Side-chain swaps in a minibinder against a ketosteroid isomerase-like protein

The target was a ketosteroid isomerase-like protein from Sphingobacterium: MENQIENQIAEVLKGYALAINDAQTASIAAFYSEEGLFMPEGFKTLTKQDLSPEKSSNFLRKTDFKIEYTIEKIEVEENFAFVSATAKTSKKESATNDAVMKQTRDLFVLRKEEGSWKIYRYIFNNSTSHII

The starting binder had 72 residues: GDLEKFEIFLEFLRLFYDDEEYKEAKKKAKELFKEAGGRVSSLEDILKKVGLSNWDIYIFFFYYPDLFKYSN

Predicted starting complex, target first:
Amino acid sequence: MENQIENQIAEVLKGYALAINDAQTASIAAFYSEEGLFMPEGFKTLTKQDLSPEKSSNFLRKTDFKIEYTIEKIEVEENFAFVSATAKTSKKESATNDAVMKQTRDLFVLRKEEGSWKIYRYIFNNSTSHII
Amino acid sequence: GDLEKFEIFLEFLRLFYDDEEYKEAKKKAKELFKEAGGRVSSLEDILKKVGLSNWDIYIFFFYYPDLFKYSN
């Protein structure tokens, strides 16, 4: 039972990454609860409405943007799940076509809603501590 | 200086548009930069006013945060 629930939660994060990697930004908001919040480092908190489809896929396509999550821990409590993860992102630098790589520490809180797991809170920060 | 940072800002901004949309965004960004006295402190406000989604604005800050930092 818990392994099946954890697999469902891992599939949500994989689907989220796939939507981004396919430059399908119109799909991003659908992963969030109606009350969901995205809290990127160094930027204001974004609501599900703020993540609603816009013309945003040019950057993802032009830079060949990729994101990959590595799940470190999943803890499930009733209808909530707490996921500690690391994200690795890459994009091409326009001037040199070289890859630009970043790594973050990510926390997802998911809430089970009507039989599916939605992102309720998502926050990350940079994990490369020697760059200050 | 500030103009050099603005030119770099424009190079990154271009990644978020097709060519025709970028022509209008670049024109608007230049007008706003001039109206603000050509100061790098205006770049955050400009980014919010050139028609990017909130997702695109976040991505810009994620990759290019140093454009918005000031020296004392």

The site combined target helices carrying Phe59 and Lys62, strands carrying Phe38, Lys91 and Lys102, and nearby loops. The end of the binder's first helix met Phe59 and Lys62, while its aromatic-rich fourth helix did most of the packing. All structures and binding outcomes here were computed, not measured.

Trial 1 was p.Glu21Phe, in the binder's second helix, where glutamate formed a salt bridge with target Lys55. The variant was predicted to underperform the start. It could not be placed reliably on the target, so no contacts explain the drop, though a bulky ring may suit this polar spot poorly.

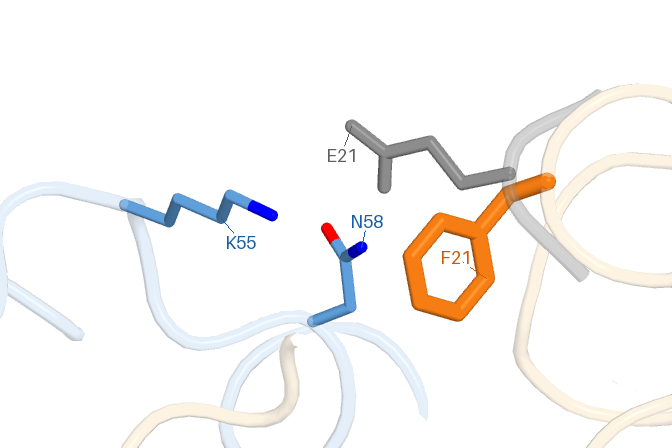
Binder p.Glu21Phe, with the old side chain gray, the new one orange, and target Lys55 and Asn58 blue. The close-ups each come from a single predicted structure, whose polar contacts are dashed; the text follows the consensus of the predictions, so the two can differ.

Trial 2, p.Tyr17Ser, changed a loop residue whose backbone hydrogen-bonded to target Lys62. In silico, affinity declined relative to the start, and the binding pose was uncertain. Serine has the same backbone atoms, so perhaps its short side chain supported the loop less well.

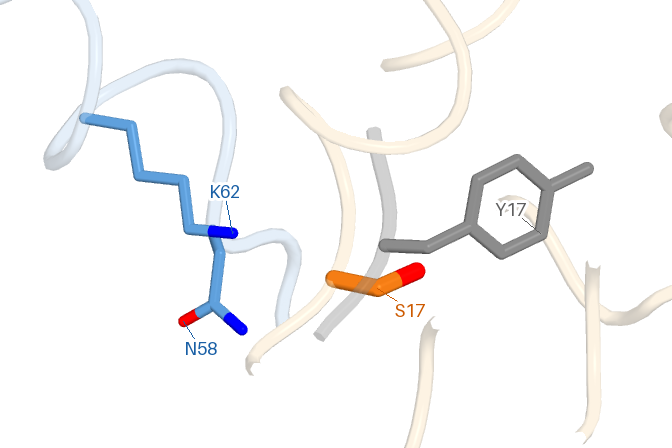
Binder p.Tyr17Ser with target Asn58 and Lys62.

Trial 3 put p.Tyr17Glu at the same backbone link to target Lys62. This lowered predicted affinity, again with no dependable pose. Another negative charge just before the binder's acidic stretch from Asp18 to Glu21 may have unsettled the loop.

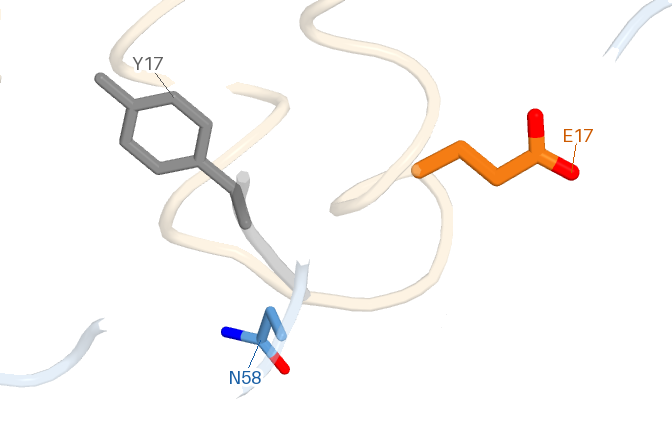
Binder p.Tyr17Glu overlaid on the earlier design's pose, with target Asn58.

Trial 4, p.Tyr17Gln, replaced that tyrosine with an amide. The prediction was essentially no change, and the start was retained. The backbone bond to target Lys62 survived, while binder Lys48 came near the like-charged target Lys44. Being longer than serine and, unlike glutamate, neutral may have made glutamine acceptable.

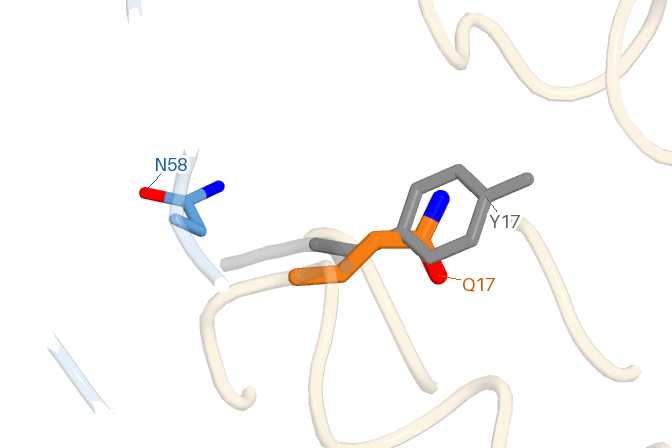
Binder p.Tyr17Gln with target Asn58.

Trial 5, p.Glu21Gly, removed the side chain paired with target Lys55. Expected affinity about equalled that of the start, which stayed. Glycine made no lasting contact. Binder Leu15 gained target Ser94 and binder Trp55 gained target Leu60, while binder Phe62 lost target Thr104. The salt bridge thus looked dispensable, suggesting that phenylalanine itself was the trouble earlier.

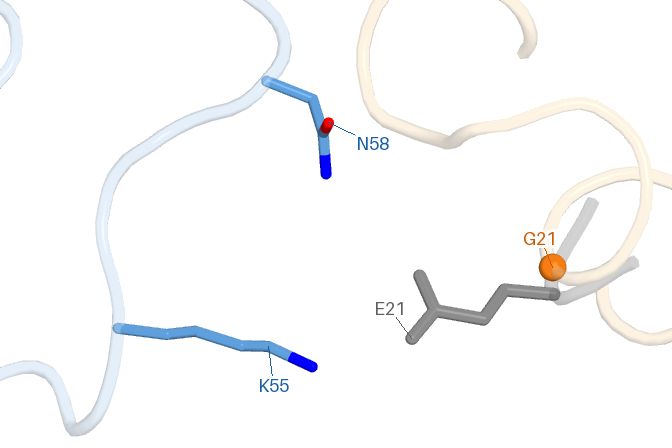
Binder p.Glu21Gly with target Lys55 and Asn58.

Trial 6 was p.Ile59Leu, in the fourth helix, where isoleucine rested against target Phe59. The variant outperformed the start in the prediction and became the best design so far. Leucine reached target Leu60 as well as Phe59, although binder Asn54 lost a hydrogen bond to target Asp50. Branching farther from the backbone probably fitted this hydrophobic patch better, and leucine also favors helices.

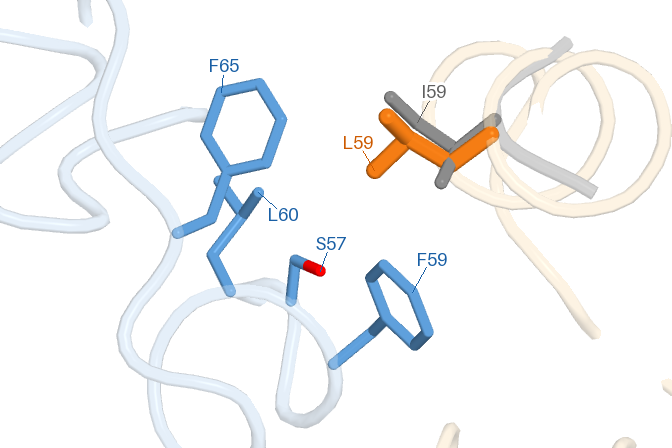
Binder p.Ile59Leu with target Ser57, Phe59, Leu60 and Phe65.

Trial 7 combined p.Leu15Gly and p.Gly51Asp. Leu15, in the first helix, lay against target Phe59 and shared a backbone hydrogen bond with it, while loop residue Gly51 only grazed target Lys55. Computed affinity fell far below the best design so far, and no trustworthy pose emerged. Glycine could have cost both packing and helix stability, but neither swap was tested alone.

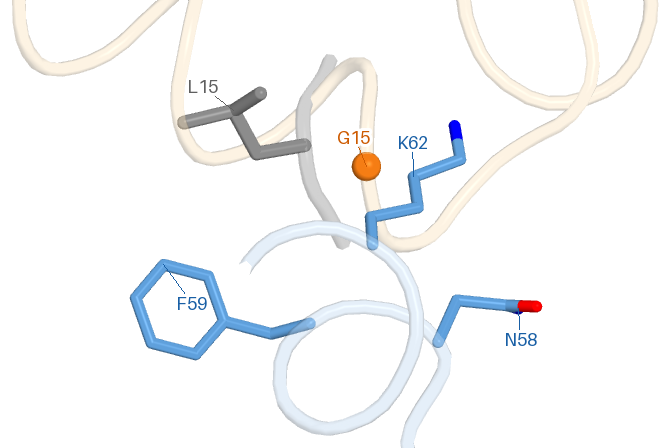
Binder p.Leu15Gly overlaid on the earlier design's pose, with target Asn58, Phe59 and Lys62.

Trial 8, p.Tyr63Leu, replaced a fourth-helix ring that touched target Phe59, Phe65, Lys91, Val100 and Lys102. The swap lowered modelled affinity. Leucine picked up target Thr63 but lost Val100 and Lys102, and gains elsewhere did not compensate. It probably lacked the reach to span the helix and the strands.

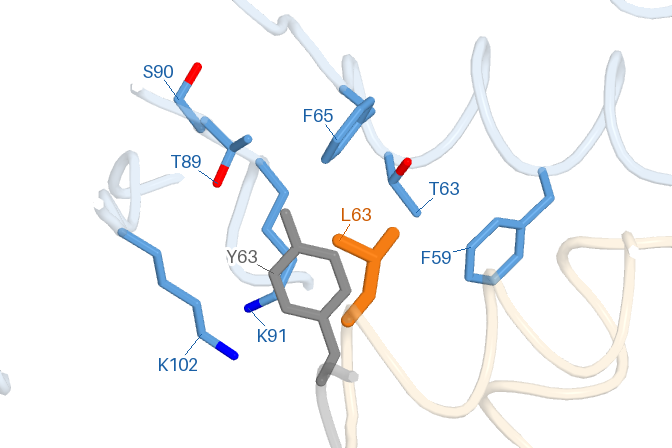
Binder p.Tyr63Leu with target Phe59, Thr63, Phe65, Lys91 and Lys102.

Trial 9 was p.Asp18Pro, at a loop position that brushed target Asn58 and Lys62. It brought no clear predicted change and was not kept. Proline leaned on Asn58, and binder Asp19 formed a salt bridge with Lys62, but these contacts apparently added little overall.

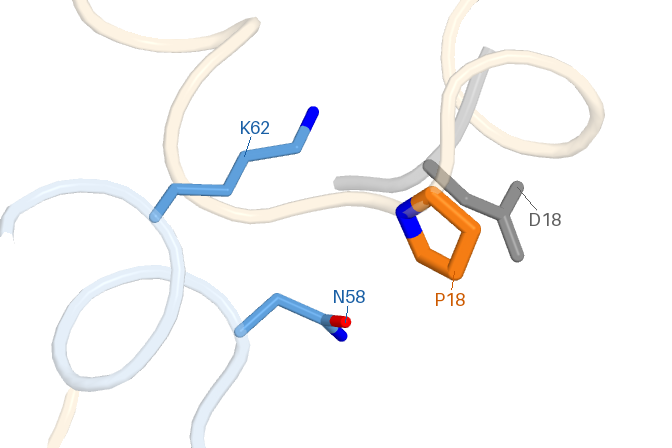
Binder p.Asp18Pro with target Asn58 and Lys62.

Trial 10, p.Phe62Arg, changed a fourth-helix residue lying against target Lys102 and Phe124. Its predicted affinity exceeded that of the best design so far, and it was carried forward with Leu59. Arginine gave up Phe124, kept Lys102 and hydrogen-bonded to target Thr89. Its long stem likely preserved packing while its tip reached a polar partner that phenylalanine could not use.

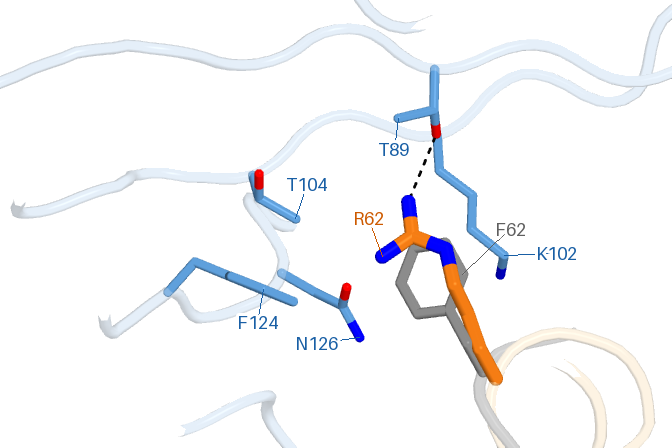
Binder p.Phe62Arg with target Thr89, Lys102 and Phe124.

Trial 11 was p.Phe12Lys, at a first-helix position with no persistent target contact. In the model it performed like the best design so far and was set aside. Lysine formed a salt bridge with target Glu93, and binder Tyr64 hydrogen-bonded to target Lys91. The cost of taking charged groups away from water may have offset the gain.

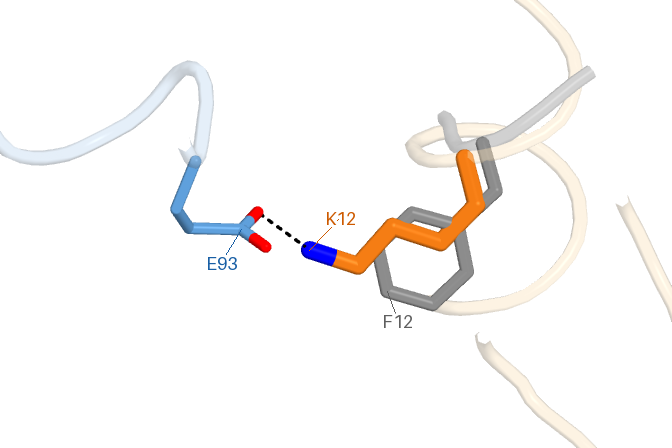
Binder p.Phe12Lys with target Glu93.

Trial 12 paired p.Leu59Ile with p.Tyr63Phe. The leucine had touched target Phe59 and Leu60, and the tyrosine had stretched from target Phe59 to Lys102. In silico, affinity declined sharply. Isoleucine lost Leu60, phenylalanine lost target Val100 and Lys102, and contacts shifted around binder Asn54 and Trp55. Undoing the earlier gain probably hurt, and the missing hydroxyl may have too, though its share was not isolated.

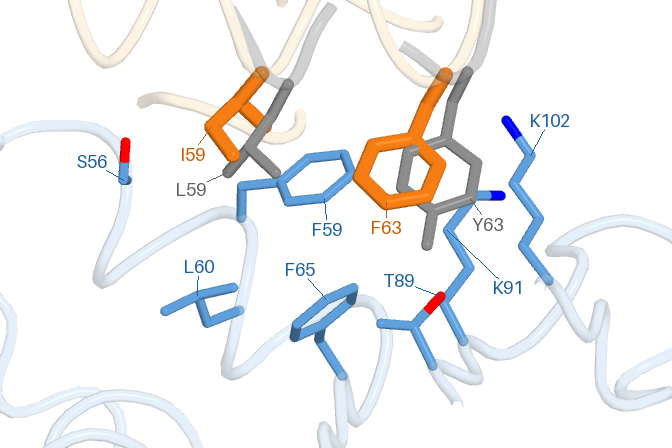
Binder p.Leu59Ile and p.Tyr63Phe with target Phe59, Leu60, Phe65, Lys91 and Lys102.

Trial 13 combined p.Asn54Tyr and p.Leu59Ser. Asn54, in the fourth helix, touched target Leu46 and Asp50 and bonded to the latter's backbone, while Leu59 covered target Phe59 and Leu60. The pair greatly lowered predicted affinity. Tyrosine added target Phe43 and Lys44, hydrogen-bonding to the lysine, but serine kept only Phe59, which binder Tyr64 no longer touched. A small polar residue may have left the hydrophobic patch underfilled.

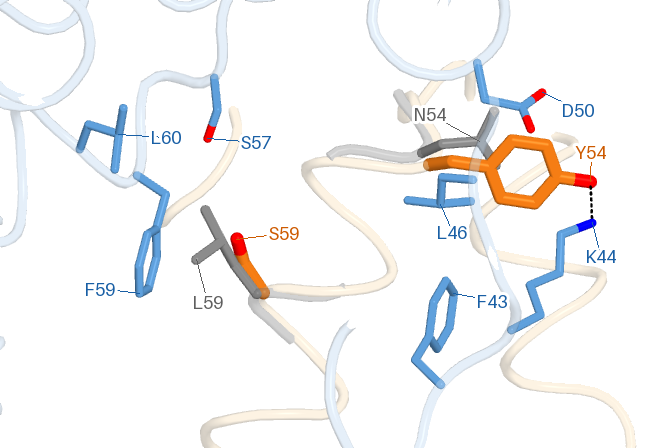
Binder p.Asn54Tyr and p.Leu59Ser with target Phe43, Lys44, Leu46, Asp50, Phe59 and Leu60.

Trial 14 joined p.Arg14Tyr, where the first helix's backbone bonded to target Lys62, with p.Leu59Tyr, over target Phe59 and Leu60. The result was a computed step back from the best design so far. Tyr14 kept the backbone bond and Tyr59 added target Phe65, but binder Arg62 lost its bond to target Thr89 and binder Tyr64 left Phe59. The larger ring at 59 may have displaced its neighbors, although either swap could be responsible.

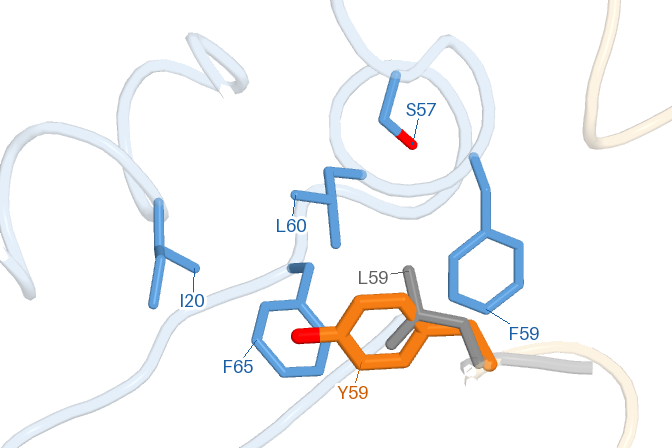
Binder p.Leu59Tyr with target Phe59, Leu60 and Phe65.

Trial 15 took p.Asn54Tyr alone, replacing the asparagine beside target Leu46 and Asp50. Expected affinity roughly equalled that of the best design so far, so asparagine stayed. Tyrosine traded the bond to Asp50's backbone for packing against target Lys44. This tolerance pointed to Ser59 as the likely cause of the drop in trial 13.

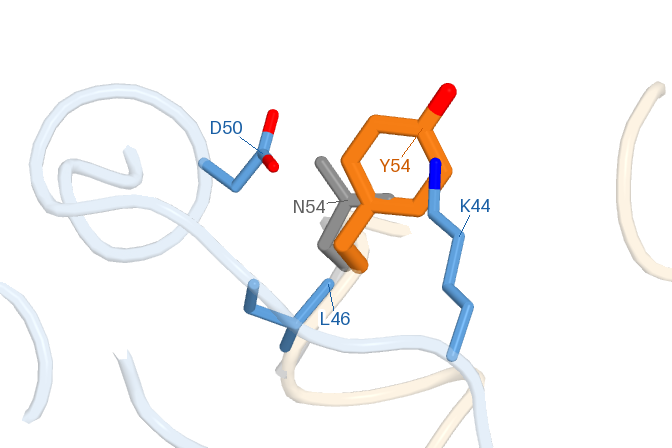
Binder p.Asn54Tyr with target Lys44, Leu46 and Asp50.

Trial 16, p.Tyr63Asp, replaced the ring nestled among target Phe59, Phe65, Lys91, Val100 and Lys102. The variant was predicted to underperform the best design so far. Aspartate formed salt bridges with both lysines but lost Phe65 and Val100, and binder Arg62 gained contacts while bringing its positive charge near Lys102. Ion pairs apparently could not replace broad aromatic packing.

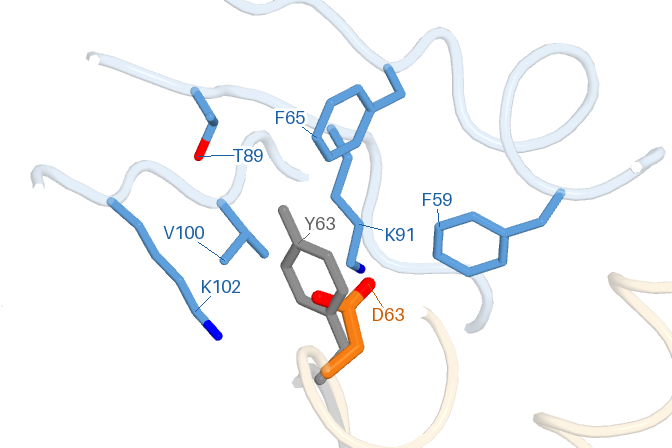
Binder p.Tyr63Asp with target Phe59, Phe65, Lys91, Val100 and Lys102.

Trial 17 repeated p.Asp18Pro, now with Arg62 present, at the aspartate skimming target Asn58 and Lys62. Modelled affinity was on par with the best design so far, and the swap was left out. Proline again met Asn58 and binder Asp19 again paired with Lys62, suggesting a tolerant position.

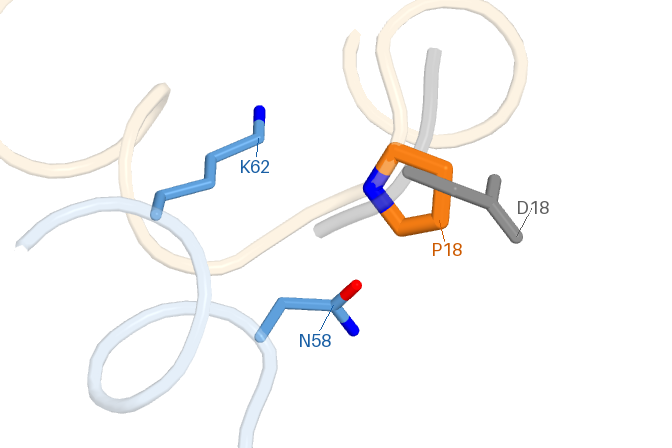
Binder p.Asp18Pro with target Asn58 and Lys62.

Trial 18 was p.Phe16Leu, at a first-helix ring resting on target Phe59. It cut predicted affinity steeply. Leucine touched target Asn58 and Phe59, as did binder Asp56, but binder Arg14 and Tyr17 lost their backbone bonds to target Lys62, and binder Leu15 lost its packing against Phe59. The ring probably held this whole segment in position.

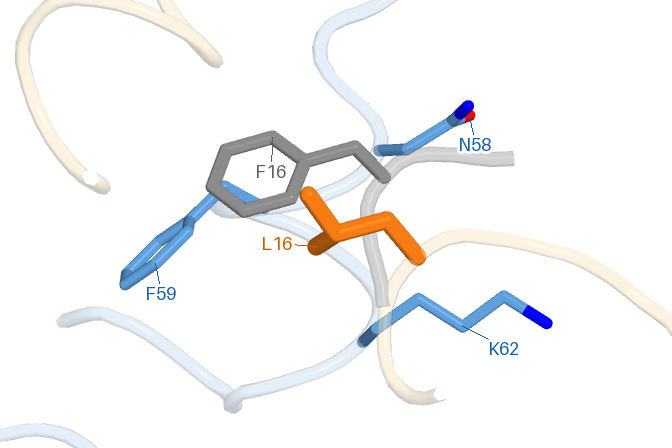
Binder p.Phe16Leu with target Asn58, Phe59 and Lys62.

Trial 19 combined p.Phe12Lys and p.Trp55Tyr. Phe12 had no steady target partner, while Trp55, in the fourth helix, contacted target Ile20, Thr25, Phe38 and Leu51. The pair was a predicted improvement on the best design so far, and both swaps were kept. Tyr55 sat against target Thr25, Ile28 and Phe38, Lys12 paired with target Glu93, and binder Tyr64 bonded to target Lys91. Since Lys12 alone had made little difference, the smaller ring probably supplied a better fit, perhaps with help from the lysine.

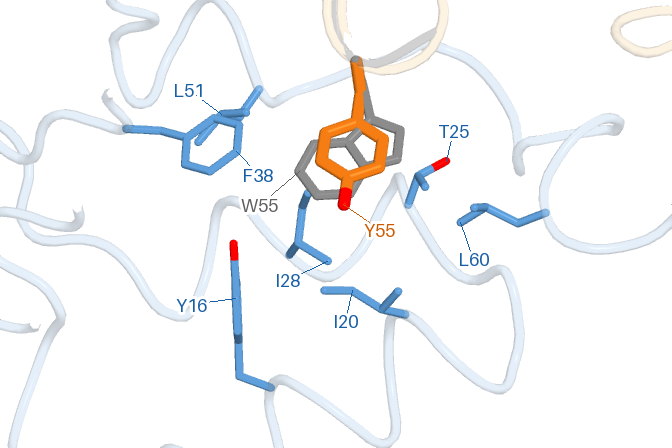
Binder p.Trp55Tyr with target Ile20, Thr25, Ile28, Phe38 and Leu51.

The overall best carried p.Phe12Lys, p.Trp55Tyr, p.Ile59Leu and p.Phe62Arg, and was predicted to bind far better than the start: GDLEKFEIFLEKLRLFYDDEEYKEAKKKAKELFKEAGGRVSSLEDILKKVGLSNYDIYLFFRYYPDLFKYSN

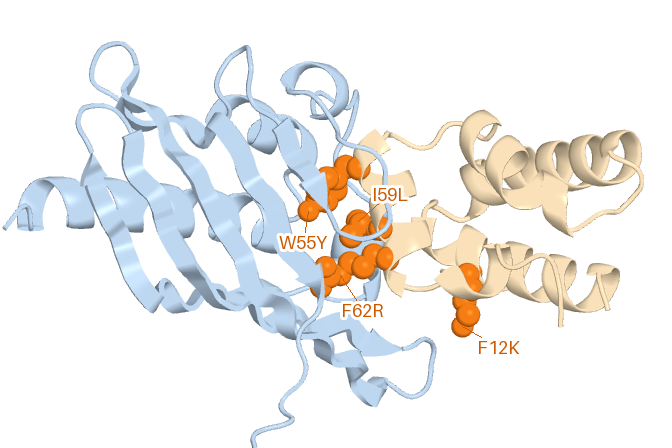
The final complex, with the target pale blue, the binder pale orange, and side chains that differ from the start as orange spheres.

The predictions favored a binder that surrounded target Phe59 from two helices. On the first, that meant Phe16 and probably Leu15, with the backbone at 14 and 17 bonding to target Lys62. On the fourth, it meant leucine at 59 to reach target Leu60, tyrosine at 63 to extend onto the strands, and arginine at 62 to bond to target Thr89. Tyrosine was preferred to tryptophan at 55, at least alongside Lys12. Binder Ile57, Tyr58 and Phe61 covered target Phe43 but were never varied.

The predictions disfavored leucine at binder position 16, serine or glutamate at 17, phenylalanine at 21, and leucine or aspartate at 63. Paired swaps also cast suspicion on glycine at 15, serine or tyrosine at 59, and phenylalanine at 63. Extra salt bridges alone brought no computed gain, so the priority was well-fitted packing with the backbone hydrogen bonds intact.